Antibody Fv design against a gammaproteobacterial metal-binding protein

The binder, an antibody Fv, covers a surface of this metal-binding protein made mostly of loops, with strand and helix residues alongside. All structures and binding effects described here come from computation, and none has been measured.

Target sequence: MNNSKCFTNTECEYYPCHSVKGDLNCLFCYCPLYFLDCPGNFIMIDGKIKDCSSCVFPHQGEKSWDLVQAELQKAISK

Starting design: VH: QVQLQQPGSELVRPGASVKLSCKASGYSYTRYYAHWVKQRPGQGLEWIGNIVTGYDLTNYNEKFKRKATLTVDTSSNTAYMELSSLTSEDSAVYFCTVQNYQYWGQGTSVTVSS VL: DVVMTQTPLSLPVSLGDQASISCRSSQSSLHHKGHSFLHWYLQKPGQSPKLLIYKESIRLSGVPDRFSGSGSGTDFTLKISRVEAEDLGVYFCSQQRGDELTFGGGTKLEIK

Backbone model:
């Protein structure tokens, strides 16, 4: 893994926490989109708690860098 | 409140195609995923695939890759699934579901008859 | 391919009984910090599935505490401590891997 846009942590005790095509991108293990209105696949528990634990949107190899940056840019532009 | 509206039934001929709709209110297909699930009578449920149009992300169960085509019409906030080359094996109830499978439509019963 | 096996296929009960439904996966479930991506749904006649239990043991809003889920790896159980008439229907387990769900064949909870 030689790219600043994707990091796969095979030494993580939870590896692999998601099933993705290609490399599991761990750069966004703490997803910067959590507190935003994001297009990720999440569930609302009790209408209050956003649970993203099954979401693969930010973990899909190098392309997830561009996906996350686009969403961050949308949030800044508002 | 998220609500998903599906037509109740479709009667179609073998070999034809059908395009099933799922209109959302309280949920936007321009930003968020739509998922589709098949249920045959007396059988379990099968995941077909999902789509989010903002990033051209479409995923299919390999079993349905040549059967189903998922699209979204953002102007009407409606998700579509087209089923092609219909056979009796395609007779089933088809659900749309959203928000990581938390909210479901009532399903469309497709009957393929000669 | 992941295969999900539910037992029993039919579970006749009297109201007030305990009920226990088993779900076994052919592949170990992925998990997030010890919570497996194994979910439970109830489908009542003529209705769509309703999510009851998320990630093996988390009850969603409006789900009574008489429902409890447990398990890990390949073996999972849903228990209902005192069955009520509103609990009758078909229960499905599902395993989530990425965006894809794989469902069990269902267990019909019905009156004796």
């Amino acid at each position: 893994m030689n790219n600043s846009k994707c990091f796969t942590n095979t030494e993580c005790e939870y590896y692999p926490c998601h099933s993705v095509k290609g490399d599991l991108n761990c750069l966004f293990c703490y997803c910067p989109l959590y507190f935003l209105d994001c297009p990720g696949n999440f569930i609302m528990i009790d209408g209050k708690i956003k649970d993203c634990s099954s979401c693969v949107f930010p973990h899909q190899g190098e392309k997830s860098w561009d996906l996350v940056q686009a969403e961050l840019q949308k949030a800044i532009s508002k | 409140q998220v609500q998903l509206q599906q037509p109740g039934s479709e009667l179609v001929r073998p070999g034809a195609s059908v395009k099933l709709s799922c209109k959302a209110s309280g949920y936007s297909y321009t930003r968020y995923y739509a998922h589709w699930v098949k249920q045959r009578p007396g059988q379990g449920l099968e995941w077909i695939g999902n789509i989010v149009t903002g990033y051209d992300l479409t995923n299919y169960n390999e079993k349905f890759k040549r059967k189903a085509t998922l699209t979204v019409d953002t102007s009407s906030n409606t998700a579509y699934m087209e089923l092609s080359s219909l056979t009796s094996e395609d007779s089933a109830v088809y659900f749309c579901t959203v928000q990581n499978y938390q909210y479901w439509g009532q399903g469309t019963s497709v009957t393929v008859s000669s | 391919d992941v295969v999900m096996t539910q037992t029993p296929l039919s579970l006749p009960v009297s109201l007030g009984d305990q009920a226990s439904i088993s779900c076994r996966s052919s592949q170990s479930s992925l998990h997030h910090k010890g919570h497996s991506f194994l979910h439970w749904y109830l489908q009542k006649p003529g209705q769509s599935p309703k999510l009851l239990i998320y990630k093996e043991s988390i009850r969603l809003s409006g789900v009574p505490d008489r429902f409890s889920g447990s398990g890990s790896g390949t073996d999972f159980t849903l228990k209902i401590s005192r069955v009520e008439a509103e609990d009758l229907g078909v229960y499905f387990c599902s395993q989530q891997r990425g965006d894809e769900l794989t469902f069990g064949g269902g267990t019909k909870l019905e009156i004796k």

Numbering runs sequentially along each chain. Binder residues are labelled heavy-chain or light-chain, and unlabelled residues are the target's. Each candidate is made from the best design so far, the parent, and its mutations carry forward only if it replaces that parent.

1. Heavy-chain Tyr32 to Gln is paired with light-chain Gly98 to Val. The tyrosine hydrogen-bonds to Asp37 and rests against Cys38 and Pro39, while the glycine grazes Ser19, Ser54 and Val56. Predicted binding is weaker than in the parent. The glutamine keeps only a bond to the Cys38 backbone, the valine meets Ser19 and Val56, and light-chain Ser61 leaves Asp46. Either mutation could be responsible.

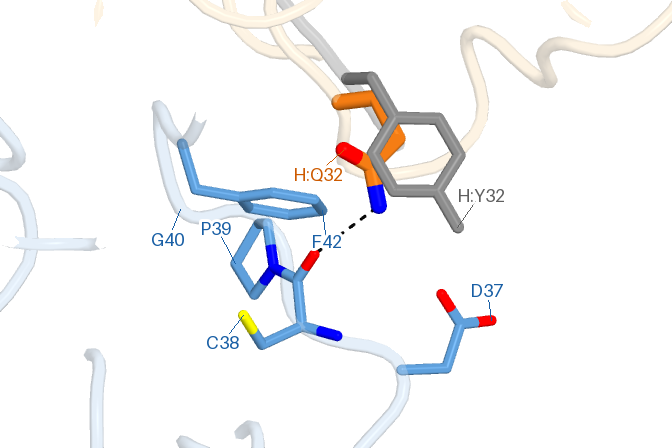
Heavy-chain Tyr32 (gray) to Gln (orange), with target Asp37, Cys38 and Pro39 in blue. Here and below, any dashes link polar atoms that lie close in one sampled model; the text goes by what most predictions agree on, which may be fewer bonds.

2. Heavy-chain Gln102 to Val comes with light-chain Leu30 to Met. The glutamine touches Ile43 and hydrogen-bonds to the Met44 backbone, and the leucine covers Pro16, His18 and Ser19. The modelled interface binds about the same. Both replacements preserve the packing, so the lost Met44 bond appears dispensable.

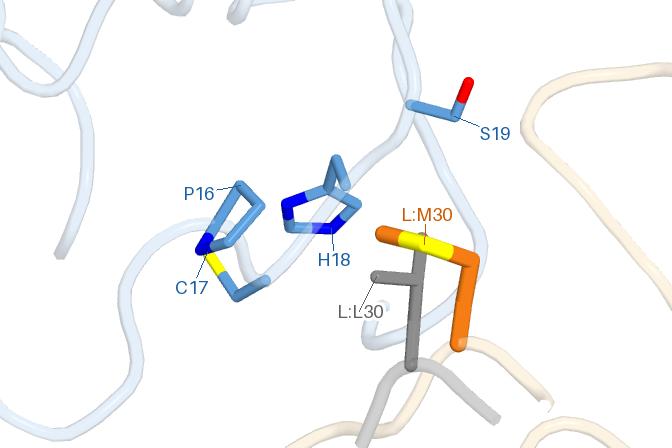
Light-chain Leu30 to Met, beside target Pro16, His18 and Ser19.

3. Heavy-chain Tyr33 to Gly removes a ring lying on Gly40 and Asn41, and light-chain Leu30 to Ile reshapes the side chain over Pro16, His18 and Ser19. Computed binding is judged roughly equivalent to the parent's. The glycine makes no lasting contact, and the isoleucine trades Pro16 for Cys17. The ring may be unnecessary, unless the mutations offset each other.

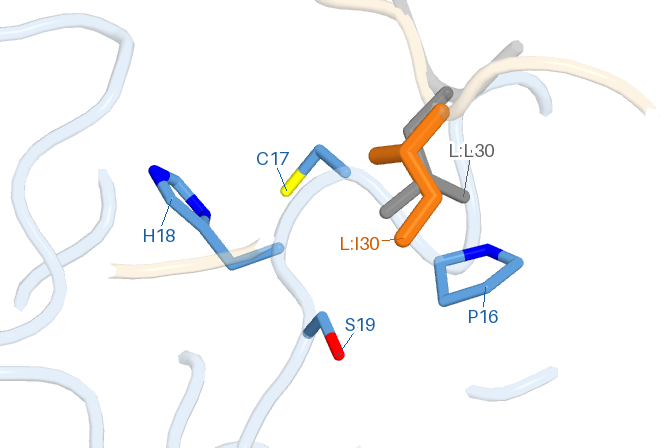
Light-chain Leu30 to Ile, with target Pro16 through Ser19.

4. Heavy-chain Gln99 to Asn and heavy-chain Tyr101 to Ile replace residues that lean on Phe42 and brush Asn41, respectively. Introducing both leaves predicted affinity about level. The asparagine still reaches Phe42, and the isoleucine skims Ile43. Heavy-chain Tyr32 loses its contacts while heavy-chain Tyr33 gains Pro39 and Phe57, possibly an even trade.

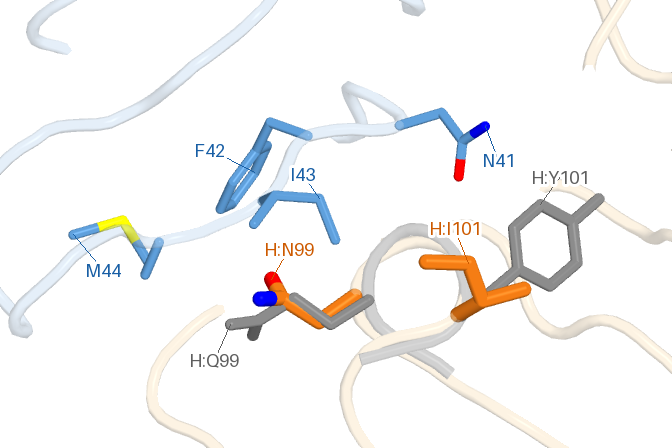
Heavy-chain Gln99 to Asn and Tyr101 to Ile, with target Asn41 through Met44.

5. Light-chain Gly98 to Thr adds a side chain where contact with Ser19, Ser54 and Val56 is marginal. The prediction is a setback. The threonine sits against Ser19, which does not explain the loss. With valine also appearing in a losing candidate, this loop may need glycine's flexibility or small size.

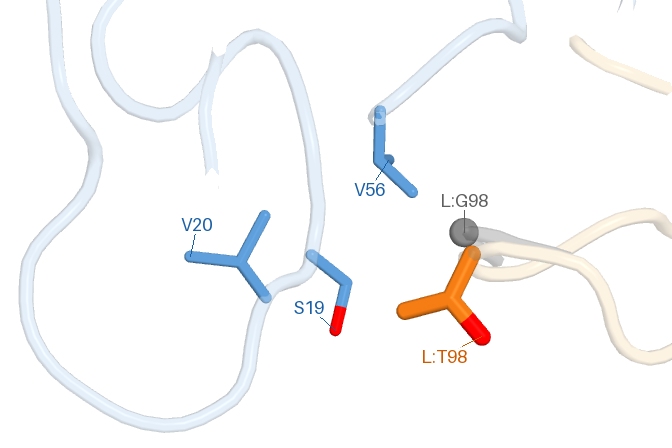
Light-chain Gly98 to Thr, near target Ser19 and Val56.

6. Heavy-chain Gln99 to Asn, alone this time, shortens the side chain resting on Phe42. The computed result is no real gain or loss. The asparagine only grazes Asn41, Phe42 and Ile43, suggesting that close packing from this position matters little.

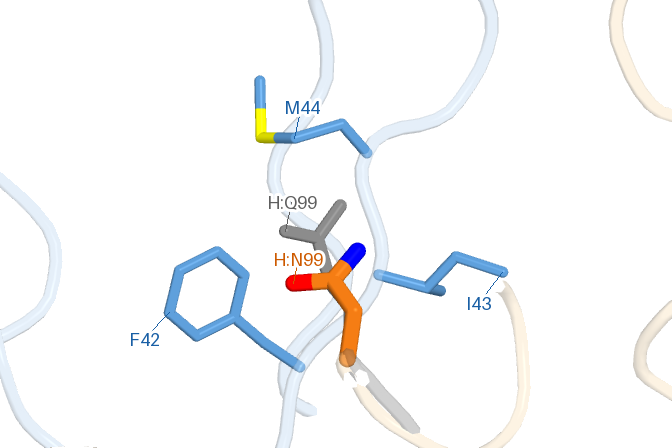
Heavy-chain Gln99 to Asn, beside target Phe42 and Ile43.

7. Light-chain His32 to Gln replaces a ring that lies against Ser53. Binding is predicted to be about as strong as in the parent. The glutamine makes only glancing contact with Tyr14, His18 and Ser53, so the ring's packing probably contributes little.

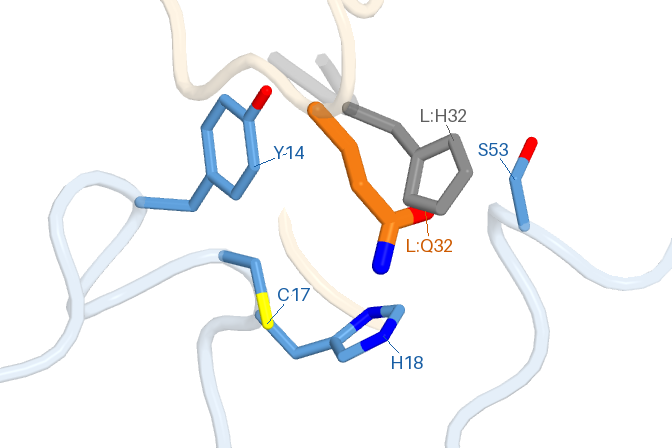
Light-chain His32 to Gln, with target Tyr14, His18 and Ser53.

8. Light-chain Leu30 to Tyr enlarges the residue covering Pro16, His18 and Ser19. The modelled interface binds much as before. The tyrosine adds Cys17, while light-chain Lys33 loses Tyr14. Together with methionine and isoleucine, this suggests a position tolerant of varied hydrophobic shapes.

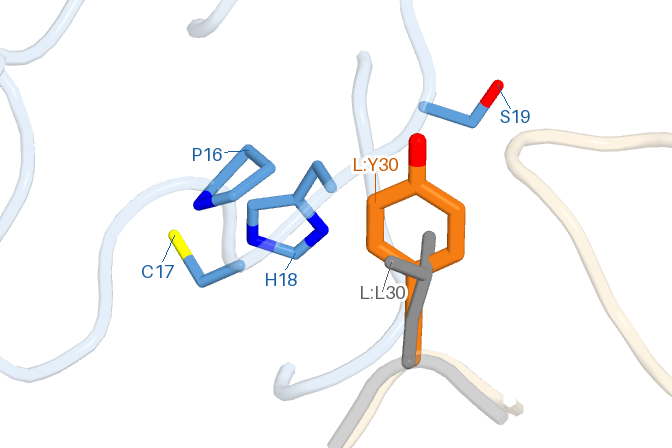
Light-chain Leu30 to Tyr, with target Pro16 through Ser19.

9. Heavy-chain Ala34 to Met accompanies light-chain Tyr54 to Phe. The alanine has no stable target contact, while the framework tyrosine sits on Ile43 and Asp51 and hydrogen-bonds to Asp51 and Ser54. Computed binding is judged better, and this candidate becomes the parent. The phenylalanine retains the packing without the hydrogen bonds. The methionine stays off the target, though nearby heavy-chain Tyr29 gains Phe42. Burying the hydroxyl may cost more than its bonds repay, but this pair cannot separate the mutations.

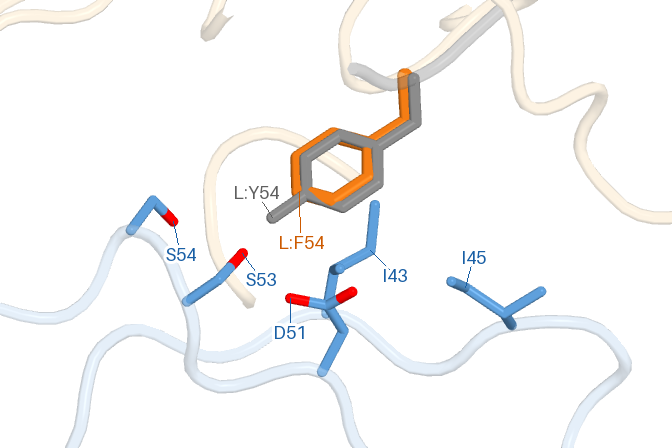
Light-chain Tyr54 to Phe, with target Ile43, Asp51 and Ser54.

10. Heavy-chain Tyr29 to Trp changes the ring on Phe42, and heavy-chain Tyr33 to His changes the one now spanning Pro39, Gly40, Asn41 and Phe57. Introducing them lowers predicted affinity. The tryptophan makes no lasting contact, and the histidine exchanges packing against Pro39 for a bond to its backbone. Losing Phe42 is one plausible cause.

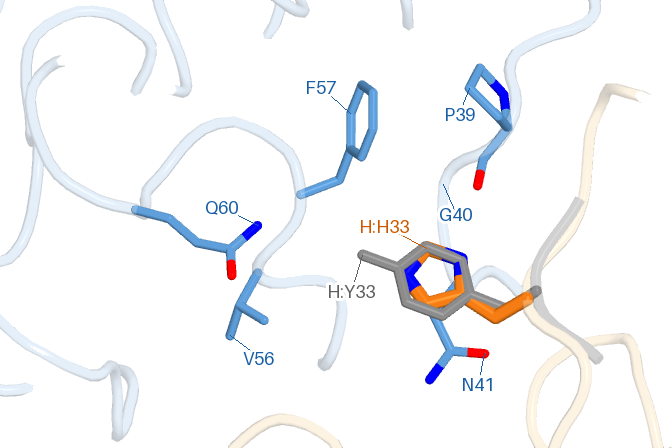
Heavy-chain Tyr33 to His, with target Pro39 through Asn41 and Phe57.

11. Light-chain Phe37 to Leu trims a side chain touching Ser53 and Ser54. It is a predicted improvement and joins the parent. The leucine keeps only Ser53, but light-chain Gln96 now hydrogen-bonds to Ser54 and light-chain Lys55 settles against Ser53. The smaller residue probably lets these polar neighbours approach the serines.

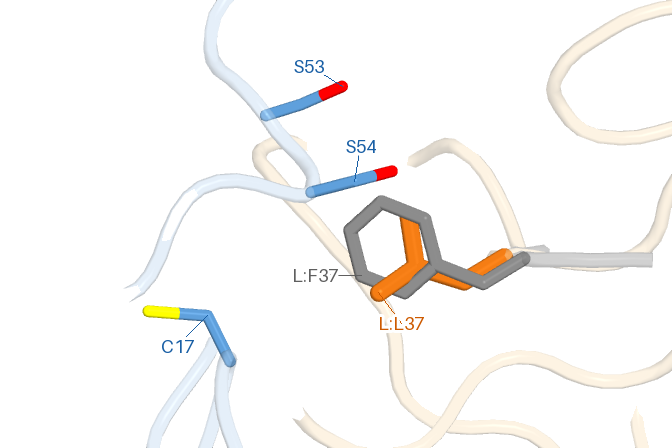
Light-chain Phe37 to Leu, beside target Ser53 and Ser54.

12. Light-chain Phe54 to Tyr returns the hydroxyl to the ring on Ile43 and Asp51. The candidate is dropped, as it is expected to bind worse. The tyrosine regains the Asp51 hydrogen bond and adds Ile45, so contacts alone do not explain this. The isolated reversal favors phenylalanine, perhaps because stripping water from the hydroxyl is costly.

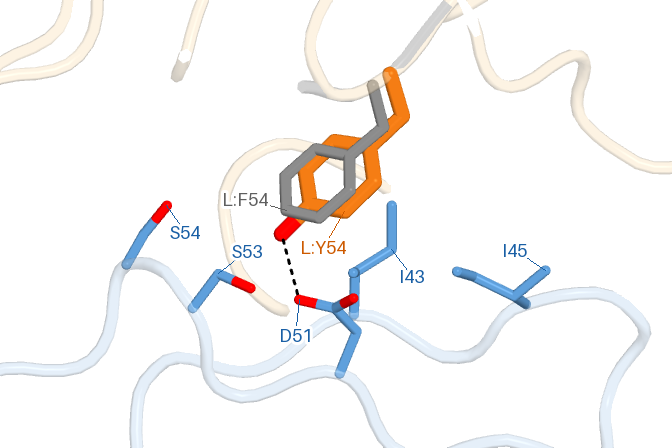
Light-chain Phe54 to Tyr, with target Ile43, Ile45 and Asp51.

13. Heavy-chain Tyr29 to Arg is combined with heavy-chain Arg31 to Ser. The tyrosine touches Phe42. The outgoing arginine bonds to the Asp37 backbone, forms a salt bridge with Glu71, and lies against Pro39 and the similarly charged Lys74. Predicted binding is stronger, making this the parent. The incoming arginine keeps Phe42 and hydrogen-bonds to the backbone of Cys38, Pro39 and Gly40, while the serine touches only Pro39. Arginine's donors suit a run of carbonyls, and relieving repulsion from Lys74 may also help, but neither effect is isolated.

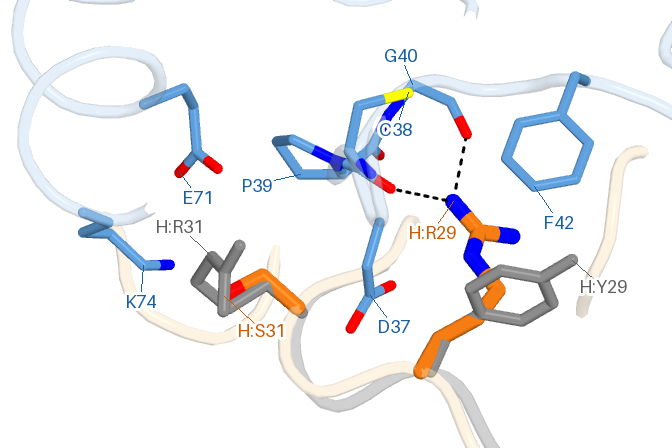
Heavy-chain Tyr29 to Arg and Arg31 to Ser, with target Asp37 through Gly40, Phe42, Glu71 and Lys74.

14. Heavy-chain Tyr33 to Trp enlarges the ring on Gly40, Asn41 and Phe57, and light-chain Arg97 to Ser shortens a residue that brushes Ser19. The modelled interface binds far worse. The tryptophan bonds to the Pro39 backbone but loses Phe57, and the serine bonds to Ser19. These contacts hardly explain so large a loss, though the bulkier ring may fit poorly.

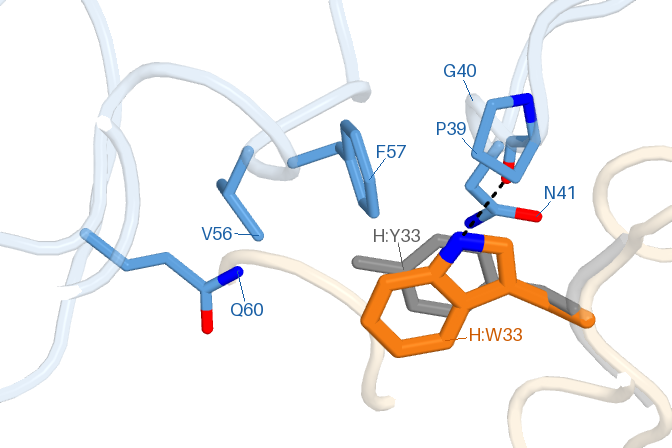
Heavy-chain Tyr33 to Trp, with target Pro39 through Asn41 and Phe57.

15. Heavy-chain Arg29 to Glu is paired with heavy-chain Tyr33 to Trp. The arginine holds Phe42 and the backbone from Cys38 through Gly40, and the tyrosine covers Gly40, Asn41 and Phe57. Computed binding is judged far worse than the parent's. The glutamate loses the arginine's contacts and sits against the negative Asp37, a likely repulsion. The tryptophan keeps the packing and bonds to the Pro39 backbone, yet remains suspect because it features in both large losses.

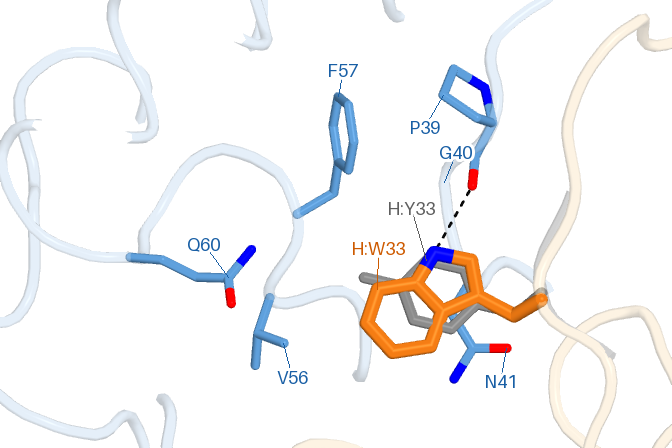
Heavy-chain Tyr33 to Trp, near target Pro39, Gly40, Asn41 and Phe57.

16. Light-chain Leu60 to Val shortens a residue resting on Ile43, and light-chain Asp99 to Thr alters one that skims Ser19, Val56 and Gln60. Introducing both lowers expected affinity. The valine scarcely reaches Ile43, and the threonine meets Asn41. Reduced hydrophobic contact may be the cause, though either mutation could contribute.

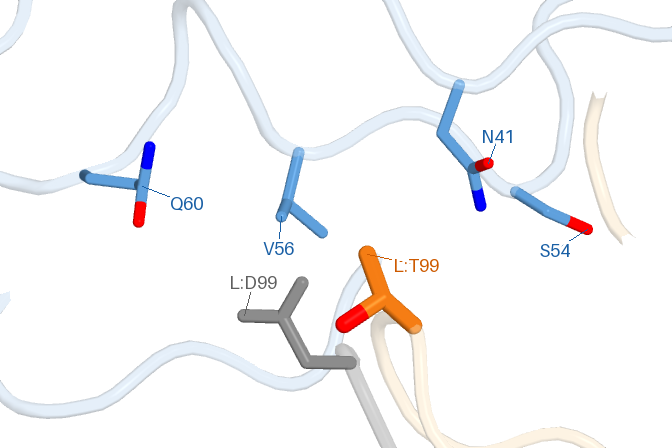
Light-chain Asp99 to Thr, with target Asn41, Val56 and Gln60.

Candidate 13 is the best design overall, with a confidently modelled interface and far better predicted binding than the start. It carries heavy-chain Tyr29 to Arg, Arg31 to Ser and Ala34 to Met, plus light-chain Phe37 to Leu and Tyr54 to Phe.

Final design: VH: QVQLQQPGSELVRPGASVKLSCKASGYSRTSYYMHWVKQRPGQGLEWIGNIVTGYDLTNYNEKFKRKATLTVDTSSNTAYMELSSLTSEDSAVYFCTVQNYQYWGQGTSVTVSS VL: DVVMTQTPLSLPVSLGDQASISCRSSQSSLHHKGHSLLHWYLQKPGQSPKLLIFKESIRLSGVPDRFSGSGSGTDFTLKISRVEAEDLGVYFCSQQRGDELTFGGGTKLEIK

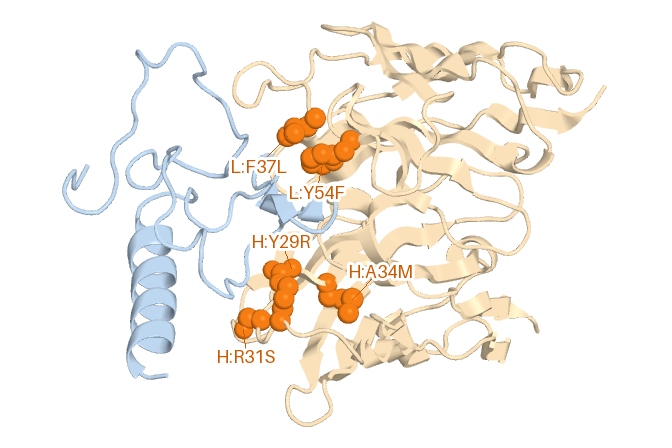
The final complex, with the target pale blue, the binder pale orange and the mutated side chains as orange spheres.

Along the loop from Asp37 through Phe42, the predictions favor hydrogen-bond donors facing the backbone, as supplied by heavy-chain Arg29 in combination with the small, neutral heavy-chain Ser31. Heavy-chain His35 and Asn100 bond to the target's Asn41, heavy-chain Tyr55 spans Pro39, Phe57, Leu67 and Glu71, and light-chain Lys55 pairs with Asp51, although no candidate varies these positions. Single mutations support a hydroxyl-free ring at light-chain 54, over Ile43, and leucine at light-chain 37, beside Ser53.

The predictions also favor keeping light-chain Gly98 and, less certainly, light-chain Leu60, while light-chain 30 and 32 and heavy-chain 99 and 102 tolerate the changes tried. On the evidence of paired mutations only, they disfavor glutamate or tryptophan at heavy-chain 29 and tryptophan or histidine at heavy-chain 33. On this surface, an added hydrogen bond does not by itself mean better predicted binding.